The target is an acyl carrier protein from Sphingomonas.

Target sequence: MKSDAEILSDLQPIFDDIFGDESVTLSAETTSDDVATWDSVAHVSLIVGVEKQFDIMFDPDEIMEMENVGALIEAIQTKTANGG

Starting minibinder sequence: SRAADALSRLISLLKEEPQSPEMRDLISVLERMRDRPGGVSKDEILDVQVEYRDVIKRALNDPEILKAFYEVAREAN

Predicted structure:
């Protein structure tokens, strides 16, 4: 089971790849308000990248409900604990 | 394939949107990707997102289009 800090570390390159110079140093409190280019298109790309990185699948409905990176971390932890 | 099925759903939904020149061009590109043997490439989907970002962004305001688009992106190789 990966810790919050380990998941944050794994997420950082994914964010950097998608957002480039607009990316930020992630915390659990990071939201789309913190990243100017984090719109619905970018969000889809982000979630697909996370699914590939952690070998998991999100429900389409849950990807629209994520409030912050903390919610993403919790979803990753839940999905990896349940085997994908 | 799952990617082709997801593309068919996305294309069908996009055809119900207002048909600007950009939308028609996007639909044409997506139809070619769907019909090509060998599956849908992740790099191609990313290129489409860059080229057609404004029209896609507007279309994604519809939750059903967002779900279809996500399924295409997920199933791409």
């Amino acid at each position: 089971m990966k810790s919050d800090a380990e998941i944050l570390s794994d997420l950082q390159p994914i964010f950097d790849d998608i957002f480039g110079d607009e990316s930020v140093t992630l915390s659990a409190e990071t939201t789309s308000d913190d990243v100017a280019t984090w719109d619905s298109v970018a969000h889809v790309s982000l979630i697909v990248g996370v699914e590939k990185q952690f070998d998991i699948m999100f429900d389409p409905d849950e990807i629209m409900e994520m409030e912050n990176v903390g919610a993403l971390i919790e979803a990753i932890q839940t999905k990896t604990a349940n085997g994908g | 394939s799952r990617a082709a099925d997801a593309l068919s759903r996305l294309i069908s939904l996009l055809k119900e949107e207002p048909q600007s020149p950009e939308m028609r061009d996007l639909i044409s590109v997506l139809e070619r990707m769907r019909d090509r043997p060998g599956g849908v490439s992740k790099d191609e989907i990313l290129d489409v997102q860059v080229e057609y970002r404004d029209v896609i962004k507007r279309a994604l305001n519809d939750p059903e289009i967002l779900k279809a688009f996500y399924e295409v992106a997920r199933e791409a190789n």

Every structure and every effect on binding described here is a computed prediction, not a measurement.

Q: What does R74I, in the binder's fourth helix, do to the starting design?

A: Predicted binding is reduced. Arg74 lies against the target's Met57 and hydrogen-bonds to the backbone of its Phe58. Isoleucine is shorter and has no side-chain donor, which may explain the loss, though the variant cannot be placed reliably on the target. The starting design remains the incumbent, the best so far.

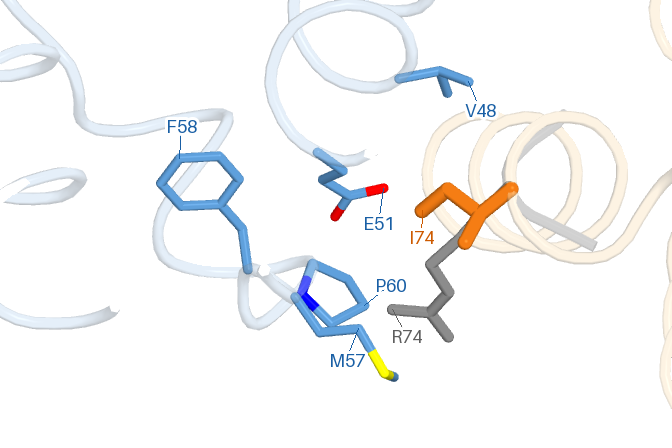
R74I is overlaid on the earlier pose, with the old side chain gray, the new one orange, and target residues including Met57 and Phe58 blue. Here and below, any dashes link polar atoms that lie close in one sampled model; a bond that most other predictions lack is treated as absent in the text.

Q: How does K57L, in the binder's third helix, fare?

A: Predicted binding is essentially unchanged. Leucine gives up the lysine's salt bridge to target Asp39, but still rests against that residue and also reaches target Val41. Elsewhere, binder Lys42 picks up target Val48. The added nonpolar contact may offset the lost charge pair. The incumbent keeps Lys57.

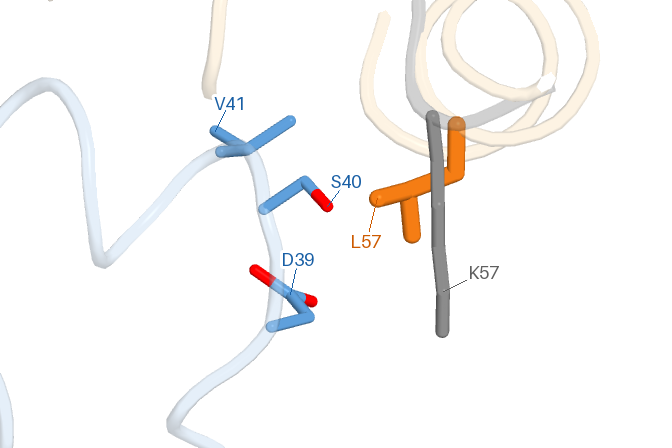
K57L is shown beside target Asp39, Ser40 and Val41.

Q: What happens with L66P, K67R and Y70E together in the fourth helix?

A: They reduce predicted binding, and no dependable pose emerges. In the incumbent, Leu66 touches target Met64, and Lys67 pairs with target Asp61. Tyr70 covers the target's Val44, Ile47, Val48, Pro60 and Ile63, while hydrogen-bonding to Glu51 and the Phe58 backbone. Proline could distort the helix, and glutamate would bring a negative charge to a largely greasy patch, but their effects cannot be separated. None is kept.

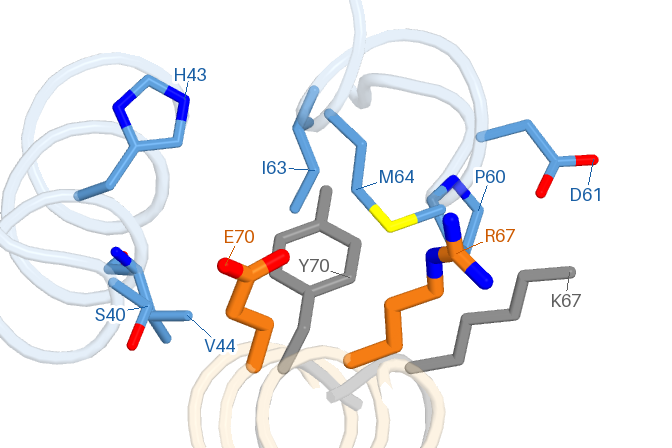
Y70E and K67R are overlaid on the earlier pose near target Val44, Pro60, Asp61 and Ile63.

Q: And K42L and R53I in the third helix, with E71D in the fourth?

A: Predicted binding is sharply reduced, leaving the pose uncertain. Binder Lys42 and Glu71 only graze the target, whereas Arg53 forms a salt bridge with target Asp39 and leans on Val41. Isoleucine cannot make that bridge, so R53I is a plausible but unproven cause. The incumbent stands.

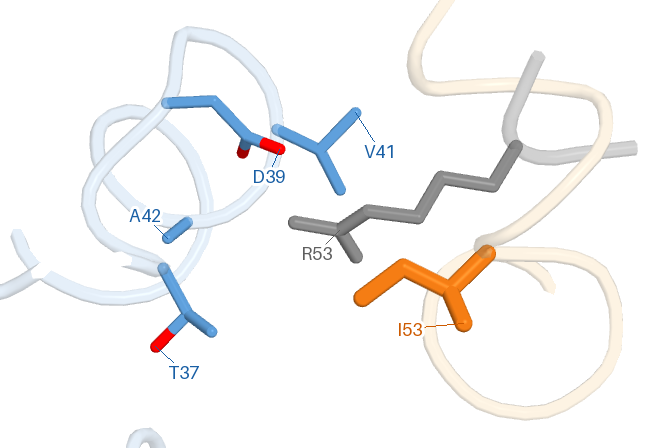
R53I appears with target Thr37, Asp39, Val41 and Ala42.

Q: What about K67H alone, in the fourth helix?

A: The replacement leaves predicted binding about level. Histidine retains the lysine's contact with target Pro60 but loses the salt bridge to Asp61, suggesting that this charge pair contributes little. With nothing gained, Lys67 stays.

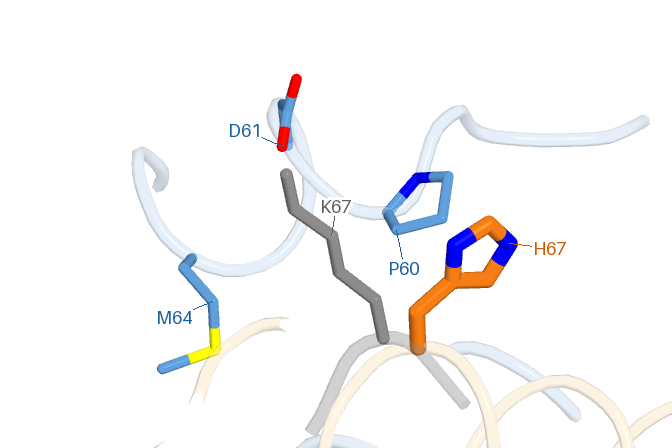
K67H sits beside target Pro60, Asp61 and Met64.

Q: What comes of L46N and Q49Y in the third helix, plus Y70D in the fourth?

A: Predicted binding is greatly reduced, with no trustworthy placement on the target. Binder Leu46 only brushes target Ser45, and Gln49 rests on Val41, but Tyr70 has much more to lose. A short, charged aspartate could hardly cover the same nonpolar surface, and target Glu51 might repel it. The other replacements may share the blame, and all are dropped.

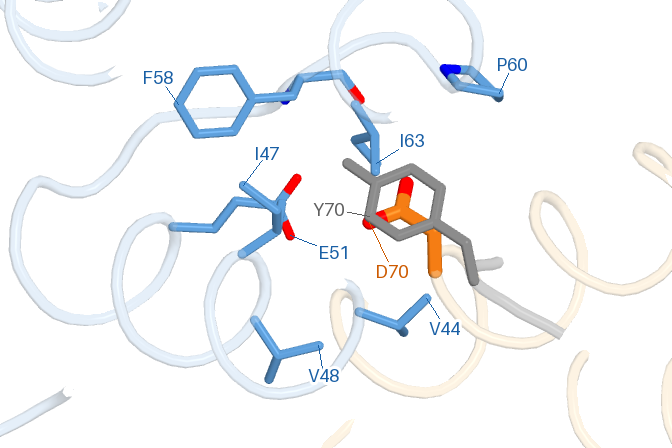
Y70D is shown among target Val44, Ile47, Val48, Glu51, Phe58, Pro60 and Ile63.

Q: How does the design respond to L60M, in the third helix?

A: Predicted binding is greatly improved. Methionine touches the same target residues as leucine, Ser40 and Val41. Nearby, binder Leu66 gains target Val44, while Gln49 loses Val41 and Phe69 eases away from Val44. These shifts do not explain so large a gain, although a flexible, unbranched side chain may let the surfaces settle together better. This variant becomes the incumbent.

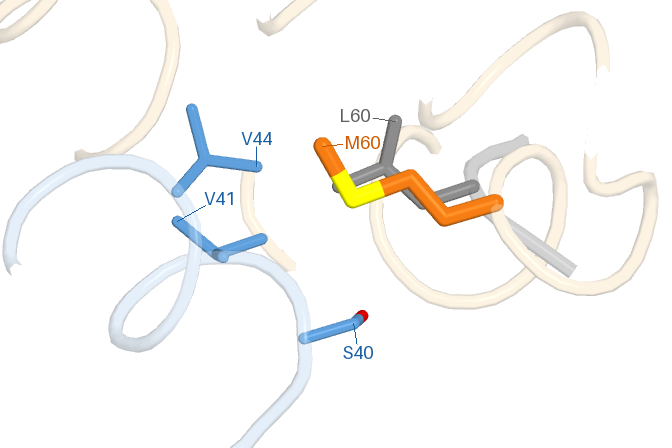
L60M is drawn with target Ser40, Val41 and Val44.

Q: What do K15R in the first helix and L66Y in the fourth do?

A: Together they improve predicted binding. Neither lysine nor arginine at binder position 15 makes lasting contact with the target. Tyr66 keeps the leucine's contacts with target Val44, Ile63 and Met64 and extends to Ser40. The larger ring probably fills this site better, though it is not tested alone. Both replacements join Met60 in the new incumbent.

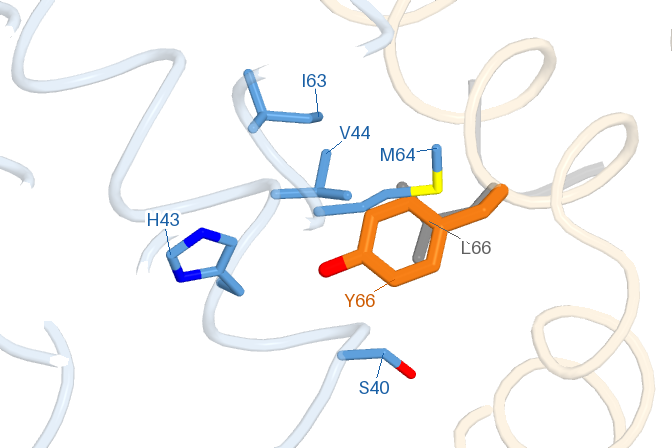
L66Y is shown near target Ser40, His43, Val44, Ile63 and Met64.

Q: What is the effect of E71Q, in the fourth helix?

A: Predicted binding is effectively unchanged. Glu71 rests against target Pro60 in the incumbent, and glutamine only skims it. Binder Arg74 regains its hydrogen bond to the target's Phe58 backbone, which the incumbent lacks, without a net benefit. The charge at position 71 seems unimportant, and the replacement is not kept.

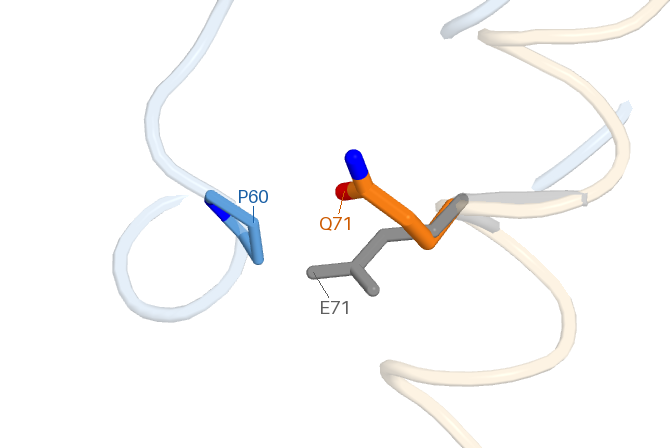
E71Q appears next to target Pro60.

Q: How do L46A in the third helix and Y66L and A73Y in the fourth work out?

A: Predicted binding is heavily reduced. Ala46 gives up the leucine's faint contacts, and returning to Leu66 loses target Ser40 and Ile63. Tyr73 reaches the target's Val44, Ser45 and Val48, yet binder Ile56 comes off Val41. The new ring may crowd the interface, or the old one may be missed. The result fits a preference for Tyr66 without isolating it, and the incumbent holds.

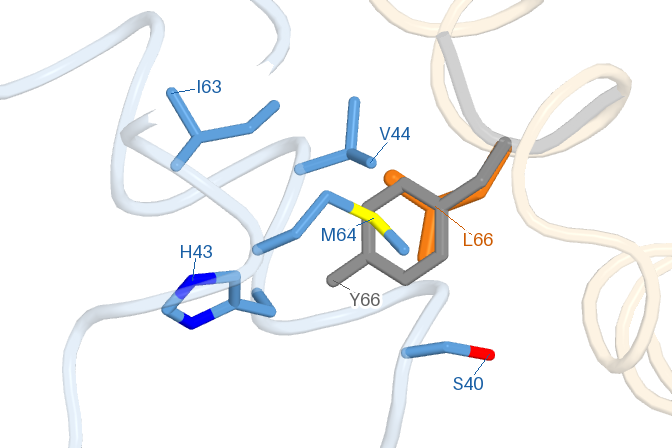
Y66L is drawn beside target Ser40, His43, Val44, Ile63 and Met64.

Q: What follows from K42E in the third helix and Y70I in the fourth?

A: The pair reduces predicted binding. Glu42 trades contact with target Val48 for a salt bridge to target Lys52. Ile70 reaches only the target's Val44 and Ile63, losing the tyrosine's wider coverage and its hydrogen bonds to Glu51 and Phe58. Binder Arg74 now pairs with Glu51, but the new charge pairs apparently cannot make up the difference. Neither replacement is carried forward.

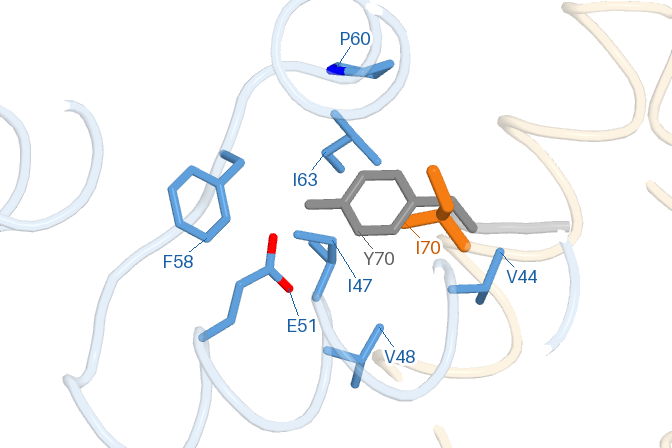
Y70I is shown with target Val44, Ile47, Val48, Glu51, Phe58, Pro60 and Ile63.

Q: What about I56R in the third helix with Y70F in the fourth?

A: Predicted binding is strongly reduced, and the variant has no reliable pose. Arginine puts a long, charged side chain where Ile56 meets the target's nonpolar Val41. Phenylalanine removes the hydroxyl that lets Tyr70 hydrogen-bond to the target. Either could be costly, and both are discarded.

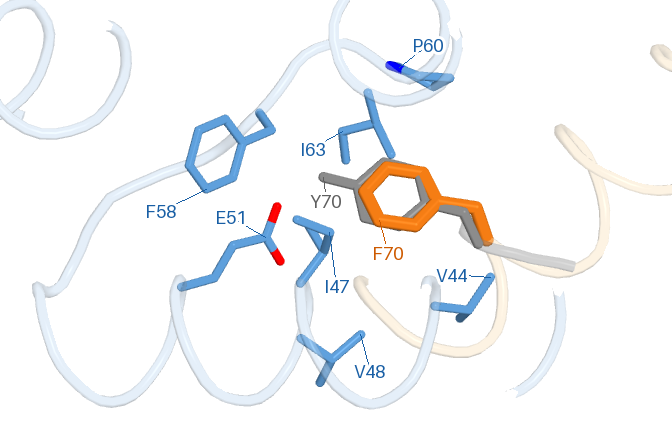
Y70F appears among target Ile47, Val48, Glu51, Phe58, Pro60 and Ile63.

Q: What does N77S do at the binder's C-terminus?

A: It leaves predicted binding much as it is. Neither asparagine nor serine engages the target steadily from this loop position, so there is probably little to gain or lose. Asn77 stays.

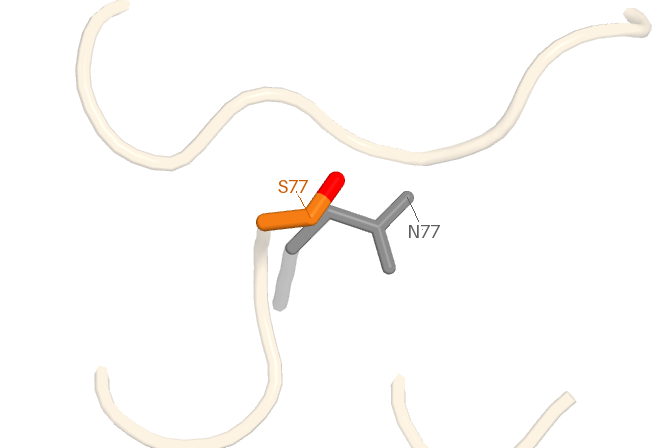
N77S is shown with no target residue close enough to draw.

Q: How do E71P and R74H, both in the fourth helix, fare?

A: Predicted binding is much reduced, and the pose becomes unreliable. In the incumbent, Glu71 touches target Pro60 and Arg74 touches target Met57. Proline lacks the backbone hydrogen that a helix needs and may disturb the neighboring Tyr70, while histidine lacks arginine's reach. This round cannot apportion the damage, and the incumbent remains.

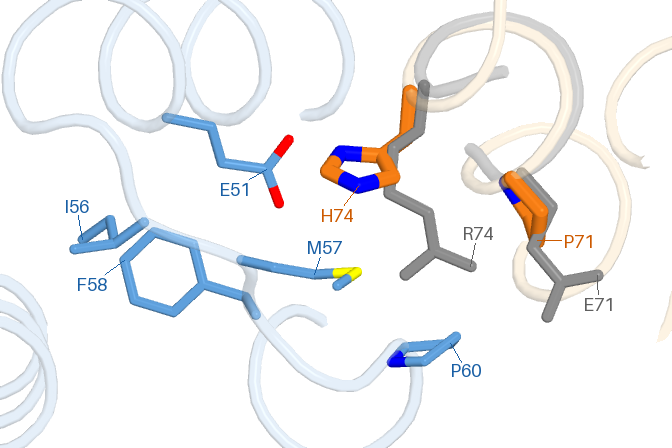
R74H and E71P are drawn near target Glu51, Met57, Phe58 and Pro60.

Q: What happens when the fourth helix takes P63E, Y70F and R74K?

A: The combination markedly reduces predicted binding. Glu63 touches target Met64, as the proline does. Phe70 covers the tyrosine's patch without its hydrogen bonds, and Lys74 bonds to the target's Phe58 backbone but leaves Met57. Although some contacts form elsewhere, binder Ile56 and Met60 both lose target Val41, and Met60 also loses Ser40. The binder seems to shift, perhaps for want of the tyrosine hydroxyl, though no single cause is established. None is adopted.

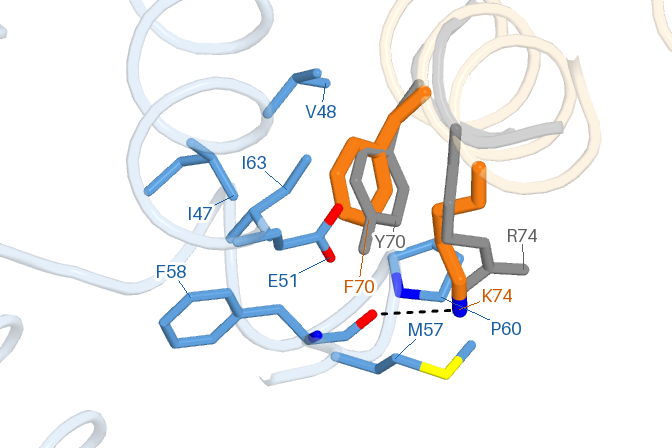
Y70F and R74K are shown with target Ile47, Glu51, Met57, Phe58 and Pro60.

Q: What do R9E in the first helix, F69Y in the fourth and A76G in the terminal loop do?

A: Predicted binding is improved. Binder position 9 makes no steady target contact before or after. Tyr69 settles against target Val44, which phenylalanine only brushes, and Gly76 makes a backbone hydrogen bond to target Lys52, perhaps helped by its flexibility. Binder Arg74 also gains a salt bridge to target Glu51 and its bond to the Phe58 backbone, while binder Pro63 leaves Met64. Credit belongs to the set, and all three are kept.

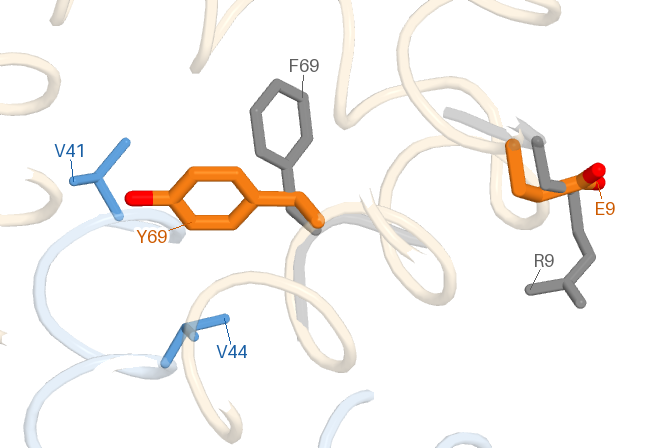
F69Y and R9E are shown, with target Val41 and Val44.

That variant is the best overall, carrying R9E, K15R, L60M, L66Y, F69Y and A76G. Its predicted binding is greatly improved over the start, and its interface is modelled with confidence.

Final sequence: SRAADALSELISLLREEPQSPEMRDLISVLERMRDRPGGVSKDEILDVQVEYRDVIKRAMNDPEIYKAYYEVAREGN

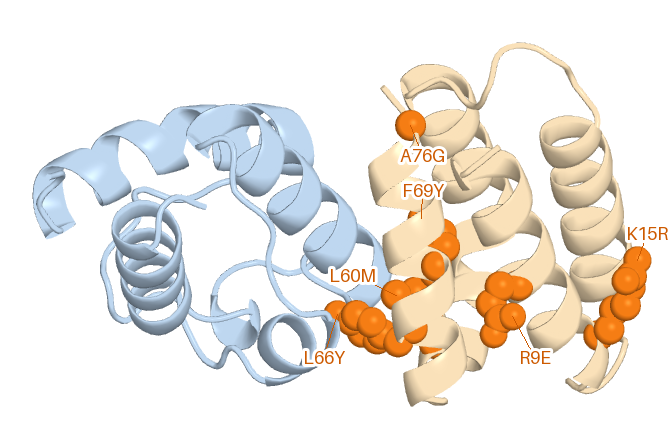
The final complex shows the target in pale blue, the binder in pale orange, and side chains that differ from the start as orange spheres.

For this target, the predictions favor nonpolar packing edged with polar bonds, supplied mainly by the binder's third and fourth helices. Methionine at binder position 60, against target Ser40 and Val41, has the clearest support from a single replacement, and Ile56 adds nonpolar contact beside it. Tyrosines at 66 and 69 appear to suit the surface around target Val44, though each arrives with other changes.

Tyr70 looks central, with a ring for the patch around target Ile47, Val48, Pro60 and Ile63 and a hydroxyl for Glu51 and the Phe58 backbone. Every variant that replaces it has reduced predicted binding, always alongside other replacements. At the edges, the predictions favor long, positive Arg74 near target Glu51 and Phe58, and keeping Arg53 opposite Asp39, while Gly76 offers its backbone to Lys52. Binder positions 57 and 67 can each spare their salt bridge, and 71 and 77 tolerate mild changes.

The replacements to avoid, as far as these predictions show, are acidic, smaller or hydroxyl-free side chains at 70, isoleucine at 74, a charge at 56, and new prolines within the fourth helix.